Designing an antibody Fv against the RNA chaperone Hfq

How does an antibody hold a surface where acidic, basic and oily side chains lie close together? Burying a charge means stripping away its water, so covering the oily parts can come at a price. That was the problem posed by this site on Hfq, an RNA chaperone from a Rhodobiaceae bacterium.

The target sequence: MLDNSLENISKLNESDFIDSLINEARLVTIFLVSGIKLEGIITSFDLSTITLRGSNNNIQLVYKHAISTILPV

The starting antibody: VH: QVQLQQPGTDLVKPGASVKLSCKASGYILLSYALHWVKQRPGQGLEWIGNIVPFVDEANQNEKFKNKATLTVDKSSSTAYMHLSSLTSEDSAVYYCAILASEVNYWGQGTTLTVSS VL: DIVMTQSQKFMSTSVGDRVSVTCKASQNVSNYFAWYQQKPGQSPKALIYSISNRISGVPDRFTGSGSGTDFTLTISDVQSEDLTEYFCEQSRNKPYTFGGGTKLEIK

This is the structural model for those sequences.
Amino acid sequence: MLDNSLENISKLNESDFIDSLINEARLVTIFLVSGIKLEGIITSFDLSTITLRGSNNNIQLVYKHAISTILPV
Amino acid sequence: QVQLQQPGTDLVKPGASVKLSCKASGYILLSYALHWVKQRPGQGLEWIGNIVPFVDEANQNEKFKNKATLTVDKSSSTAYMHLSSLTSEDSAVYYCAILASEVNYWGQGTTLTVSS
Amino acid sequence: DIVMTQSQKFMSTSVGDRVSVTCKASQNVSNYFAWYQQKPGQSPKALIYSISNRISGVPDRFTGSGSGTDFTLTISDVQSEDLTEYFCEQSRNKPYTFGGGTKLEIK
């Protein structure tokens, strides 16, 4: 059974990781569990979603439960 | 190896404009915001702003919004900073830089001299 | 604007000493904090990012510590090449801001 303190540390690490990518305006590839790849700049996030700007400045709302991997390029 | 190449010096007259360049080697231009920093002797380092090339968006320090315009030419991997209405206060070394956590690289800087 | 204050502009030290350079932010900058070294005639060089993470190639005698608003760069076993200038930086909020610098000098 995972400790609640370990689970809380894991959640903080996720938020810190995403927040740093937003802060740096860093280009990422988001891999969806469906196998689709999205490319863009993460601009914001909340508990369940990430907002992504694509190359044409189109905004996409990406649900975290659909994400396999966030990879900085 | 990541490199940011800047011309070494520029000498200009008051009231003129200048366009400073920063050429990024390799793929890094699209992956990172590119920052511009001013350094005057005795004044320290001042962040002018950055440009995010992937979305072609500039973010500027309000202090410089009427002085500096930031652009990027993706095809040549070159960022530009246009400085207008030059005065002696604009004499400084101007750096371009990547300021992303573990990815931190600075150009060698361009020394701009504004003299009558 | 977040003001970054390095209260000591000059510090005297000797080769082999331990010295600590401090920096205070006017508000919480979380871990969006870095230390830079700048030698005369050269561009800044990052030493530490995210408060305590050493940039690759930076000697382990350089350590960063602190949290939120109070930050310290500690140089153990000072070498002659370390007698130069150090700046702190916050990158949490735009505009990014730098400390005024601290120059280490020979005692």

Residues are numbered sequentially along each chain, not by an antibody convention. All structures and binding effects here were computed, not measured.

1. We begin with heavy-chain Phe54→Tyr in CDR-H2 and Val103→Asp in CDR-H3. This variant's predicted grip was tighter than before. Tyr54 kept the ring's contacts with target Leu27, Glu39, Gly40, Ile41, Gly54 and Ser55, and added a hydrogen bond to Glu39. Where valine had made no lasting contact, Asp103 took over from heavy-chain Glu102 in a salt bridge with target Arg26. Heavy-chain Ser31 gained hydrogen bonds to target Arg26 and Val73, while heavy-chain Val52 lost target Ile41. Both substitutions were carried forward into the parent, our best design so far.

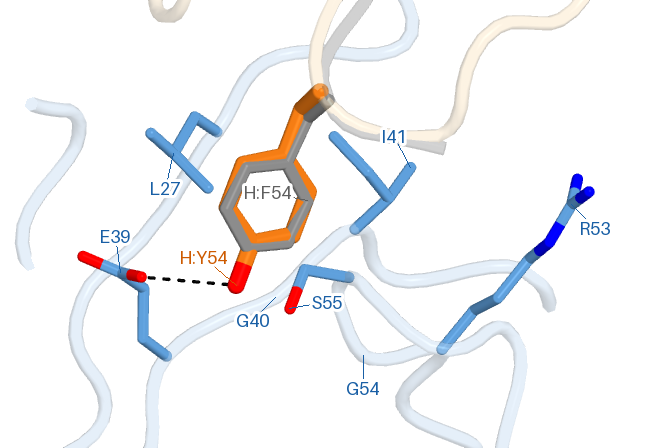
Heavy-chain Phe54→Tyr, with the old side chain gray, the new one orange, and target residues including Leu27, Glu39 and Ile41 blue. Throughout, dashed lines are the polar contacts of just the one model drawn; the text follows the consensus of the predictions, so the two can differ.

2. Next came heavy-chain Leu30→Phe in CDR-H1 and Glu57→Leu in CDR-H2. In terms of predicted binding, this was a step backward from the parent. Position 30 only grazed target Leu27 either way. Leu57 still lay against target Arg53 but could not replace glutamate's salt bridge, the likelier source of the loss.

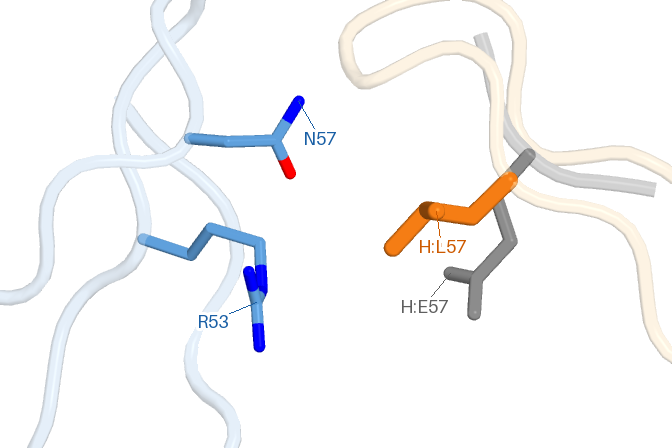
Heavy-chain Glu57→Leu beside target Arg53 and Asn57.

3. Checked computationally, heavy-chain Tyr54→Ser with Ser101→Tyr in CDR-H3 looked like a large downgrade. The pair removed a broadly packed ring and put a bulky one where serine had hydrogen-bonded to target Glu24. No reliable bound structure emerged to show which mattered.

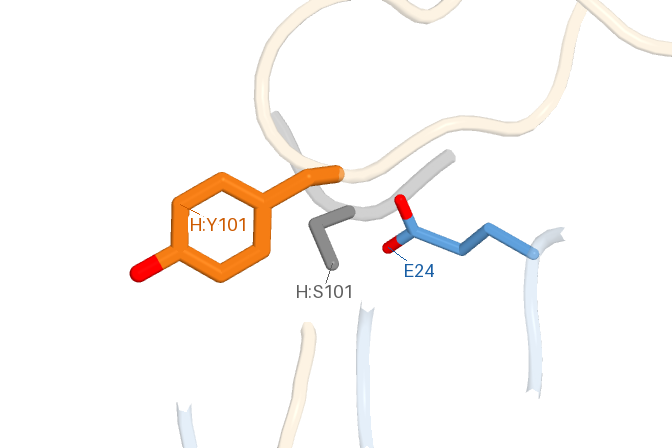
Heavy-chain Ser101→Tyr near target Glu24, laid onto the parent's pose.

4. In the predictions, heavy-chain Tyr54→Ser with light-chain Ser91→Gly in CDR-L3 appeared to compromise binding severely. The backbone of Ser91 had bonded to target Asn23, but this variant could not be placed with confidence. The missing ring, shared with the previous variant, was the natural suspect.

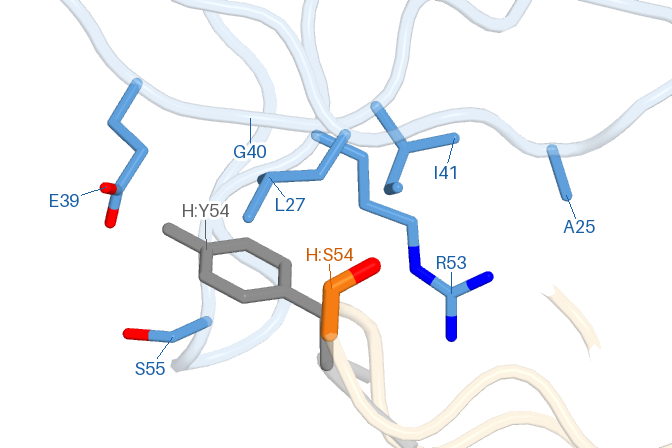
Heavy-chain Tyr54→Ser on the parent's pose, with target Leu27, Glu39 and Ile41.

5. With heavy-chain Val52→Phe and Val55→Glu, both in CDR-H2, the modelled grip was far looser. The valines had rested against target Ala25 and Arg53, respectively. Glutamate beside arginine sounds attractive, and phenylalanine may have crowded the site, but the pose was too uncertain to support either idea.

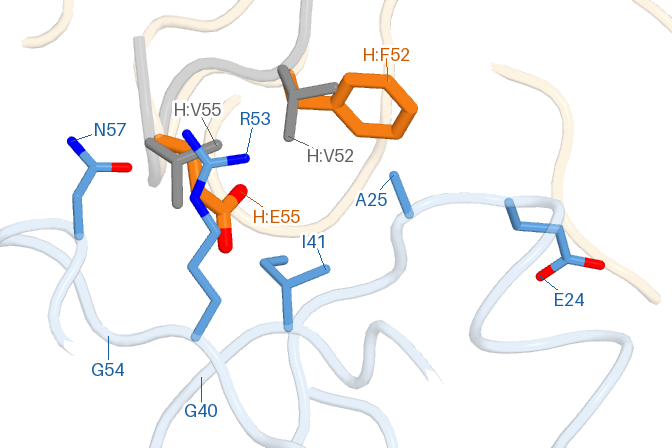
Heavy-chain Val52→Phe and Val55→Glu on the parent's pose, near target Ala25, Ile41 and Arg53.

6. Heavy-chain Ser31→Tyr in CDR-H1 with light-chain Arg92→Glu in CDR-L3 was a long step backward in predicted binding. Ser31 had hydrogen-bonded to target Arg26, Leu27 and Val73, whereas Arg92 had only brushed target Asn23. Added bulk or reversed charge could have been responsible, and there was no trustworthy pose to decide between them.

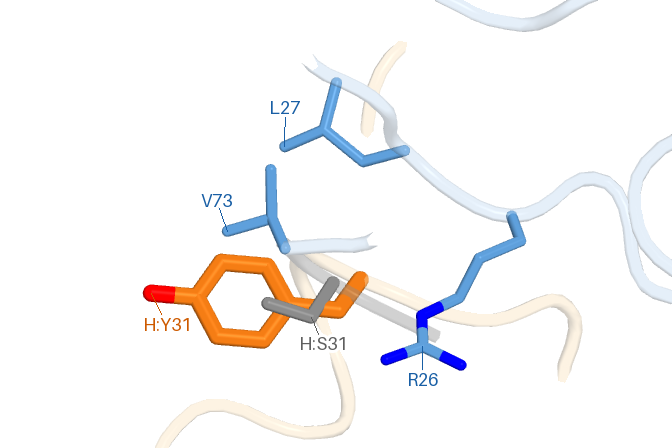
Heavy-chain Ser31→Tyr with target Arg26, Leu27 and Val73.

7. Heavy-chain Val52→Lys with light-chain Ser91→Thr looked like a major downgrade in the calculations. Yet Lys52 still touched target Ala25, and Thr91 kept the backbone hydrogen bond to target Asn23. The contacts did not explain the loss, although partly burying an unpaired lysine is one possibility.

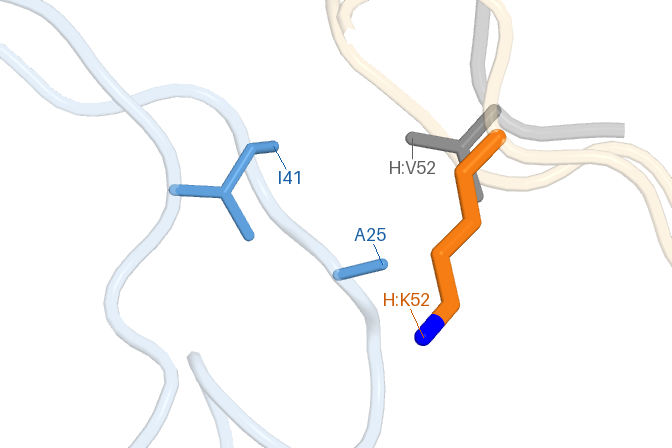
Heavy-chain Val52→Lys beside target Ala25 and Ile41.

8. As modelled, heavy-chain Ser31→Tyr with Ala100→His in CDR-H3 appeared to weaken binding greatly. Tyr31 kept the backbone pairing with target Leu27 and leaned on Val73, but lost the hydrogen bonds to Arg26 and Val73. His100 met target Asn23, whereas alanine had met Glu24, and nearby hydrogen bonds rearranged. Perhaps one or both positions lacked room for a ring.

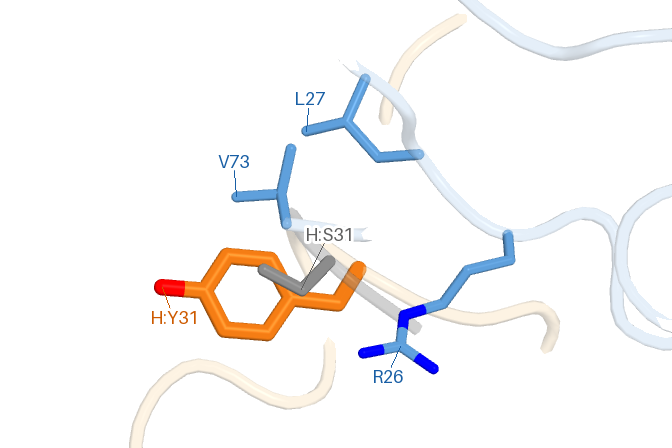
Heavy-chain Ser31→Tyr among target Arg26, Leu27 and Val73.

9. Now consider light-chain Ser30→Arg and Asn31→Lys in CDR-L1, with Lys94→His in CDR-L3. The predicted grip was tighter than the parent's. None of the old residues had held a steady contact. Arg30 now formed salt bridges with target Asp16 and Asp19, while Lys31 hydrogen-bonded to Ser20 and the backbone of Asp16. Light-chain Tyr32 gained a bond to target Asp19, and His94 stayed unengaged. Positive charge facing this acidic helix probably helped, and the variant became the parent with all three substitutions.

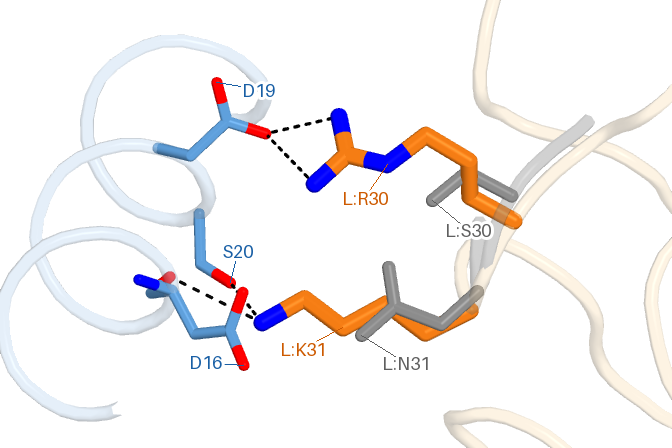
Light-chain Ser30→Arg and Asn31→Lys with target Asp16, Asp19 and Ser20.

10. Heavy-chain Ile28→Asn and Tyr32→Leu in CDR-H1, together with Val55→Ile, were neither a gain nor a loss in computed binding. Asn28 just reached target Val73, Leu32 replaced the ring against target Arg26, and Ile55 touched target Ile41 as well as Arg53. Heavy-chain Ser31 lost its hydrogen bonds to Arg26 and Val73, possibly offsetting the extra packing. The parent stayed.

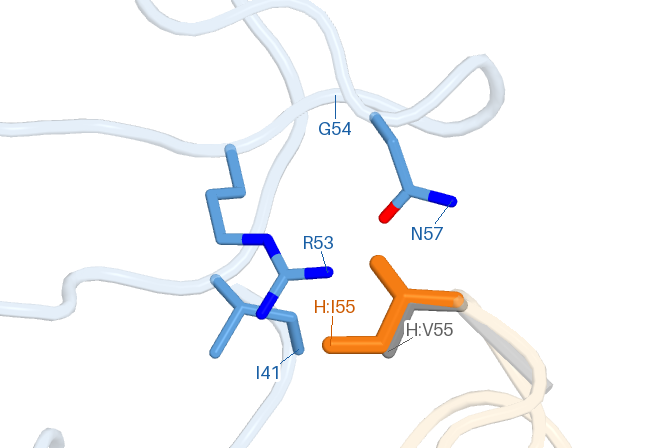
Heavy-chain Val55→Ile near target Ile41 and Arg53.

11. Checked computationally, heavy-chain Tyr32→Leu with Ser101→Gly looked like a wash and was not kept. Leucine again covered target Arg26, while glycine gave up serine's hydrogen bond to target Glu24. That bond may have been worth little, as is common where water competes.

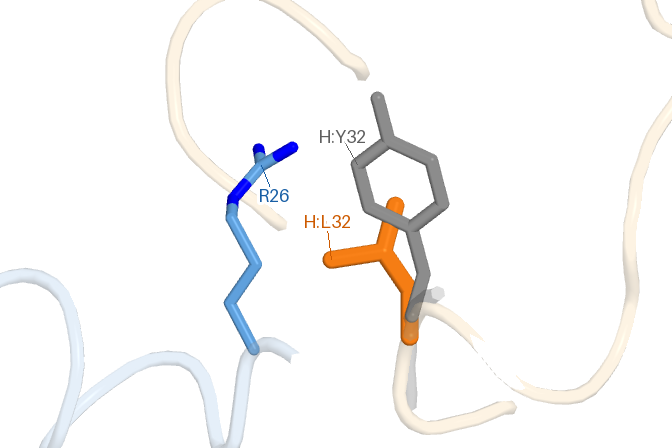
Heavy-chain Tyr32→Leu beside target Arg26.

12. In the predictions, heavy-chain Tyr54→Phe with Ser101→Gly appeared neutral, leaving the parent in place. Hydrogen bonds to target Glu39 and Glu24 disappeared, but the ring kept its packing. Heavy-chain Tyr32 gained a bond to target Arg26, and heavy-chain Val52 regained target Ile41. This suggested that the ring at position 54 mattered more than its hydroxyl.

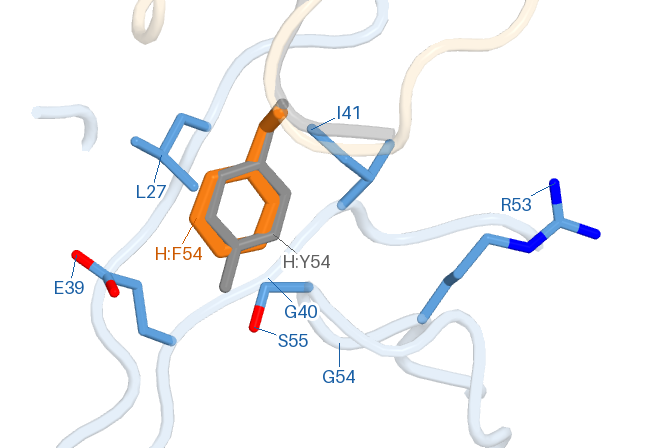
Heavy-chain Tyr54→Phe among target Leu27, Glu39, Gly40 and Ile41.

13. With heavy-chain Tyr54→Ser and Ala100→Ser plus light-chain Arg30→His, the expected grip was much looser. Ser54 merely skimmed the patch that tyrosine had covered, and His30 lost the salt bridges to target Asp16 and Asp19. Ser100 still lay against target Glu24, so the other two substitutions seemed the likelier causes.

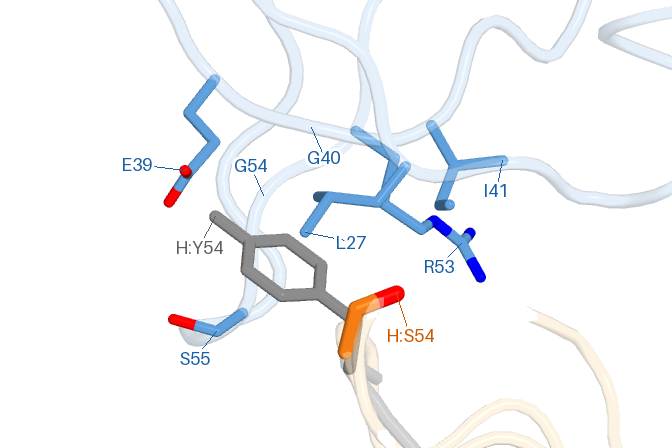
Heavy-chain Tyr54→Ser with target Leu27, Ile41 and Ser55.

14. Heavy-chain Tyr32→Leu, Val55→Ile and Ser101→Gly together left predicted binding about level with the parent, which was retained. Contact with target Arg26 survived, Ile55 reached target Ile41, and the bond to target Glu24 was lost. Heavy-chain Ser31 traded some hydrogen bonding for packing. These positions seemed tolerant of such changes, even in combination.

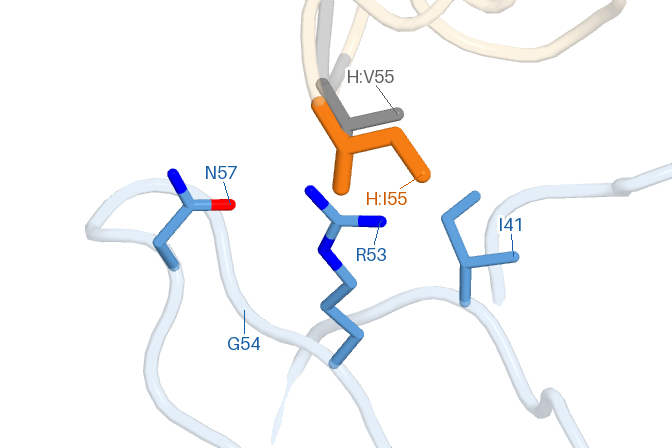
Heavy-chain Val55→Ile beside target Ile41, Arg53, Gly54 and Asn57.

15. Heavy-chain Glu57→Tyr with light-chain Arg30→Asn and Lys31→His looked like a steep downgrade when modelled. His31 still touched target Asp16 and bonded to Ser20, but Tyr57 and Asn30 found no stable partners. The salt bridges to target Arg53, Asp16 and Asp19 vanished together, which plausibly explained the drop.

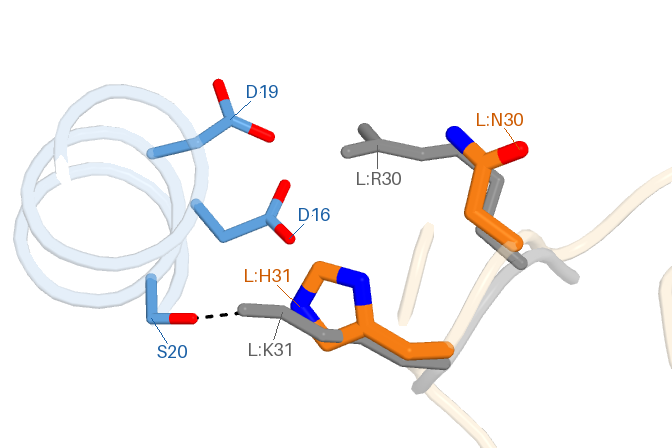
Light-chain Arg30→Asn and Lys31→His near target Asp16, Asp19 and Ser20.

16. By computation, heavy-chain Tyr54→Ser with Ala100→Asn appeared to compromise binding badly. Of the ring's target partners, Ser54 kept only Leu27, while Asn100 stayed against target Glu24. Heavy-chain Val55 picked up target Ile41, apparently too little to replace the lost packing.

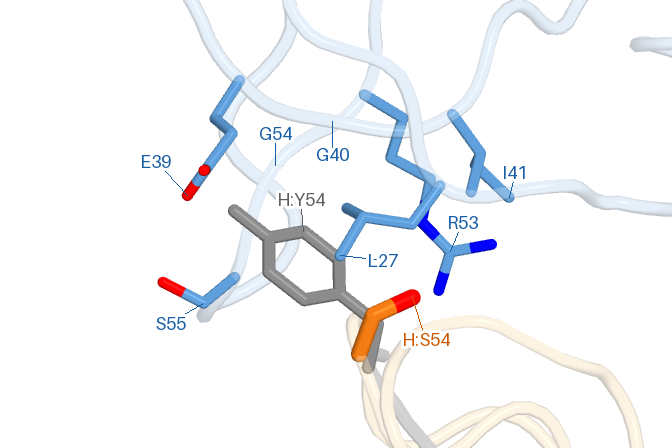
Heavy-chain Tyr54→Ser among target Leu27, Glu39, Gly40 and Ile41.

The best design was therefore variant 9, carrying heavy-chain Phe54→Tyr and Val103→Asp with light-chain Ser30→Arg, Asn31→Lys and Lys94→His. Its interface was modelled with confidence, and its predicted binding was far better than the starting antibody's.

Its sequence: VH: QVQLQQPGTDLVKPGASVKLSCKASGYILLSYALHWVKQRPGQGLEWIGNIVPYVDEANQNEKFKNKATLTVDKSSSTAYMHLSSLTSEDSAVYYCAILASEDNYWGQGTTLTVSS VL: DIVMTQSQKFMSTSVGDRVSVTCKASQNVRKYFAWYQQKPGQSPKALIYSISNRISGVPDRFTGSGSGTDFTLTISDVQSEDLTEYFCEQSRNHPYTFGGGTKLEIK

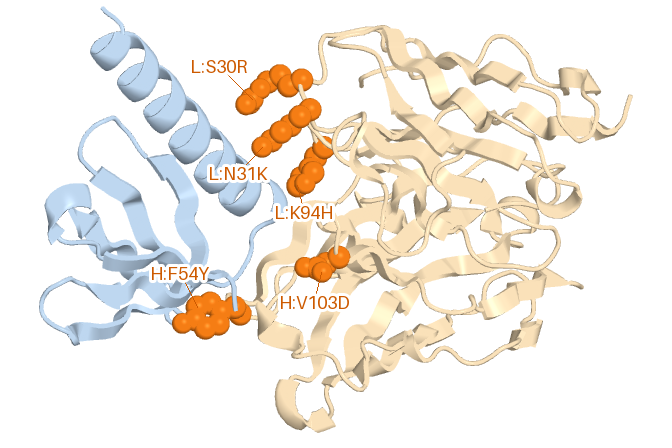
The whole final complex, with the target pale blue, the antibody pale orange, and side chains that differ from the start as orange spheres.

So what did this target want? The predictions favored an aromatic ring, tyrosine or phenylalanine, at heavy-chain 54, spread over the patch around target Leu27, Gly40 and Ile41. They also favored complementary charges: heavy-chain Glu57 and Asp103 opposite target Arg53 and Arg26, and light-chain Arg30 and Lys31 along the helix bearing target Asp16, Asp19 and Ser20. Compact residues completed the interface, with heavy-chain Ser31 and light-chain Ser91 supplying hydrogen bonds, and heavy-chain Val52 and Ala100 supplying close packing. There was latitude for leucine at heavy-chain 32, isoleucine at 55 and glycine at 101.

Because substitutions always came in groups, each preference is an inference. With that caution, the predictions favored keeping the ring and the salt bridges, and avoiding bulky replacements at heavy-chain 31, 52, 100 and 101 or new charges at heavy-chain 52 and 55.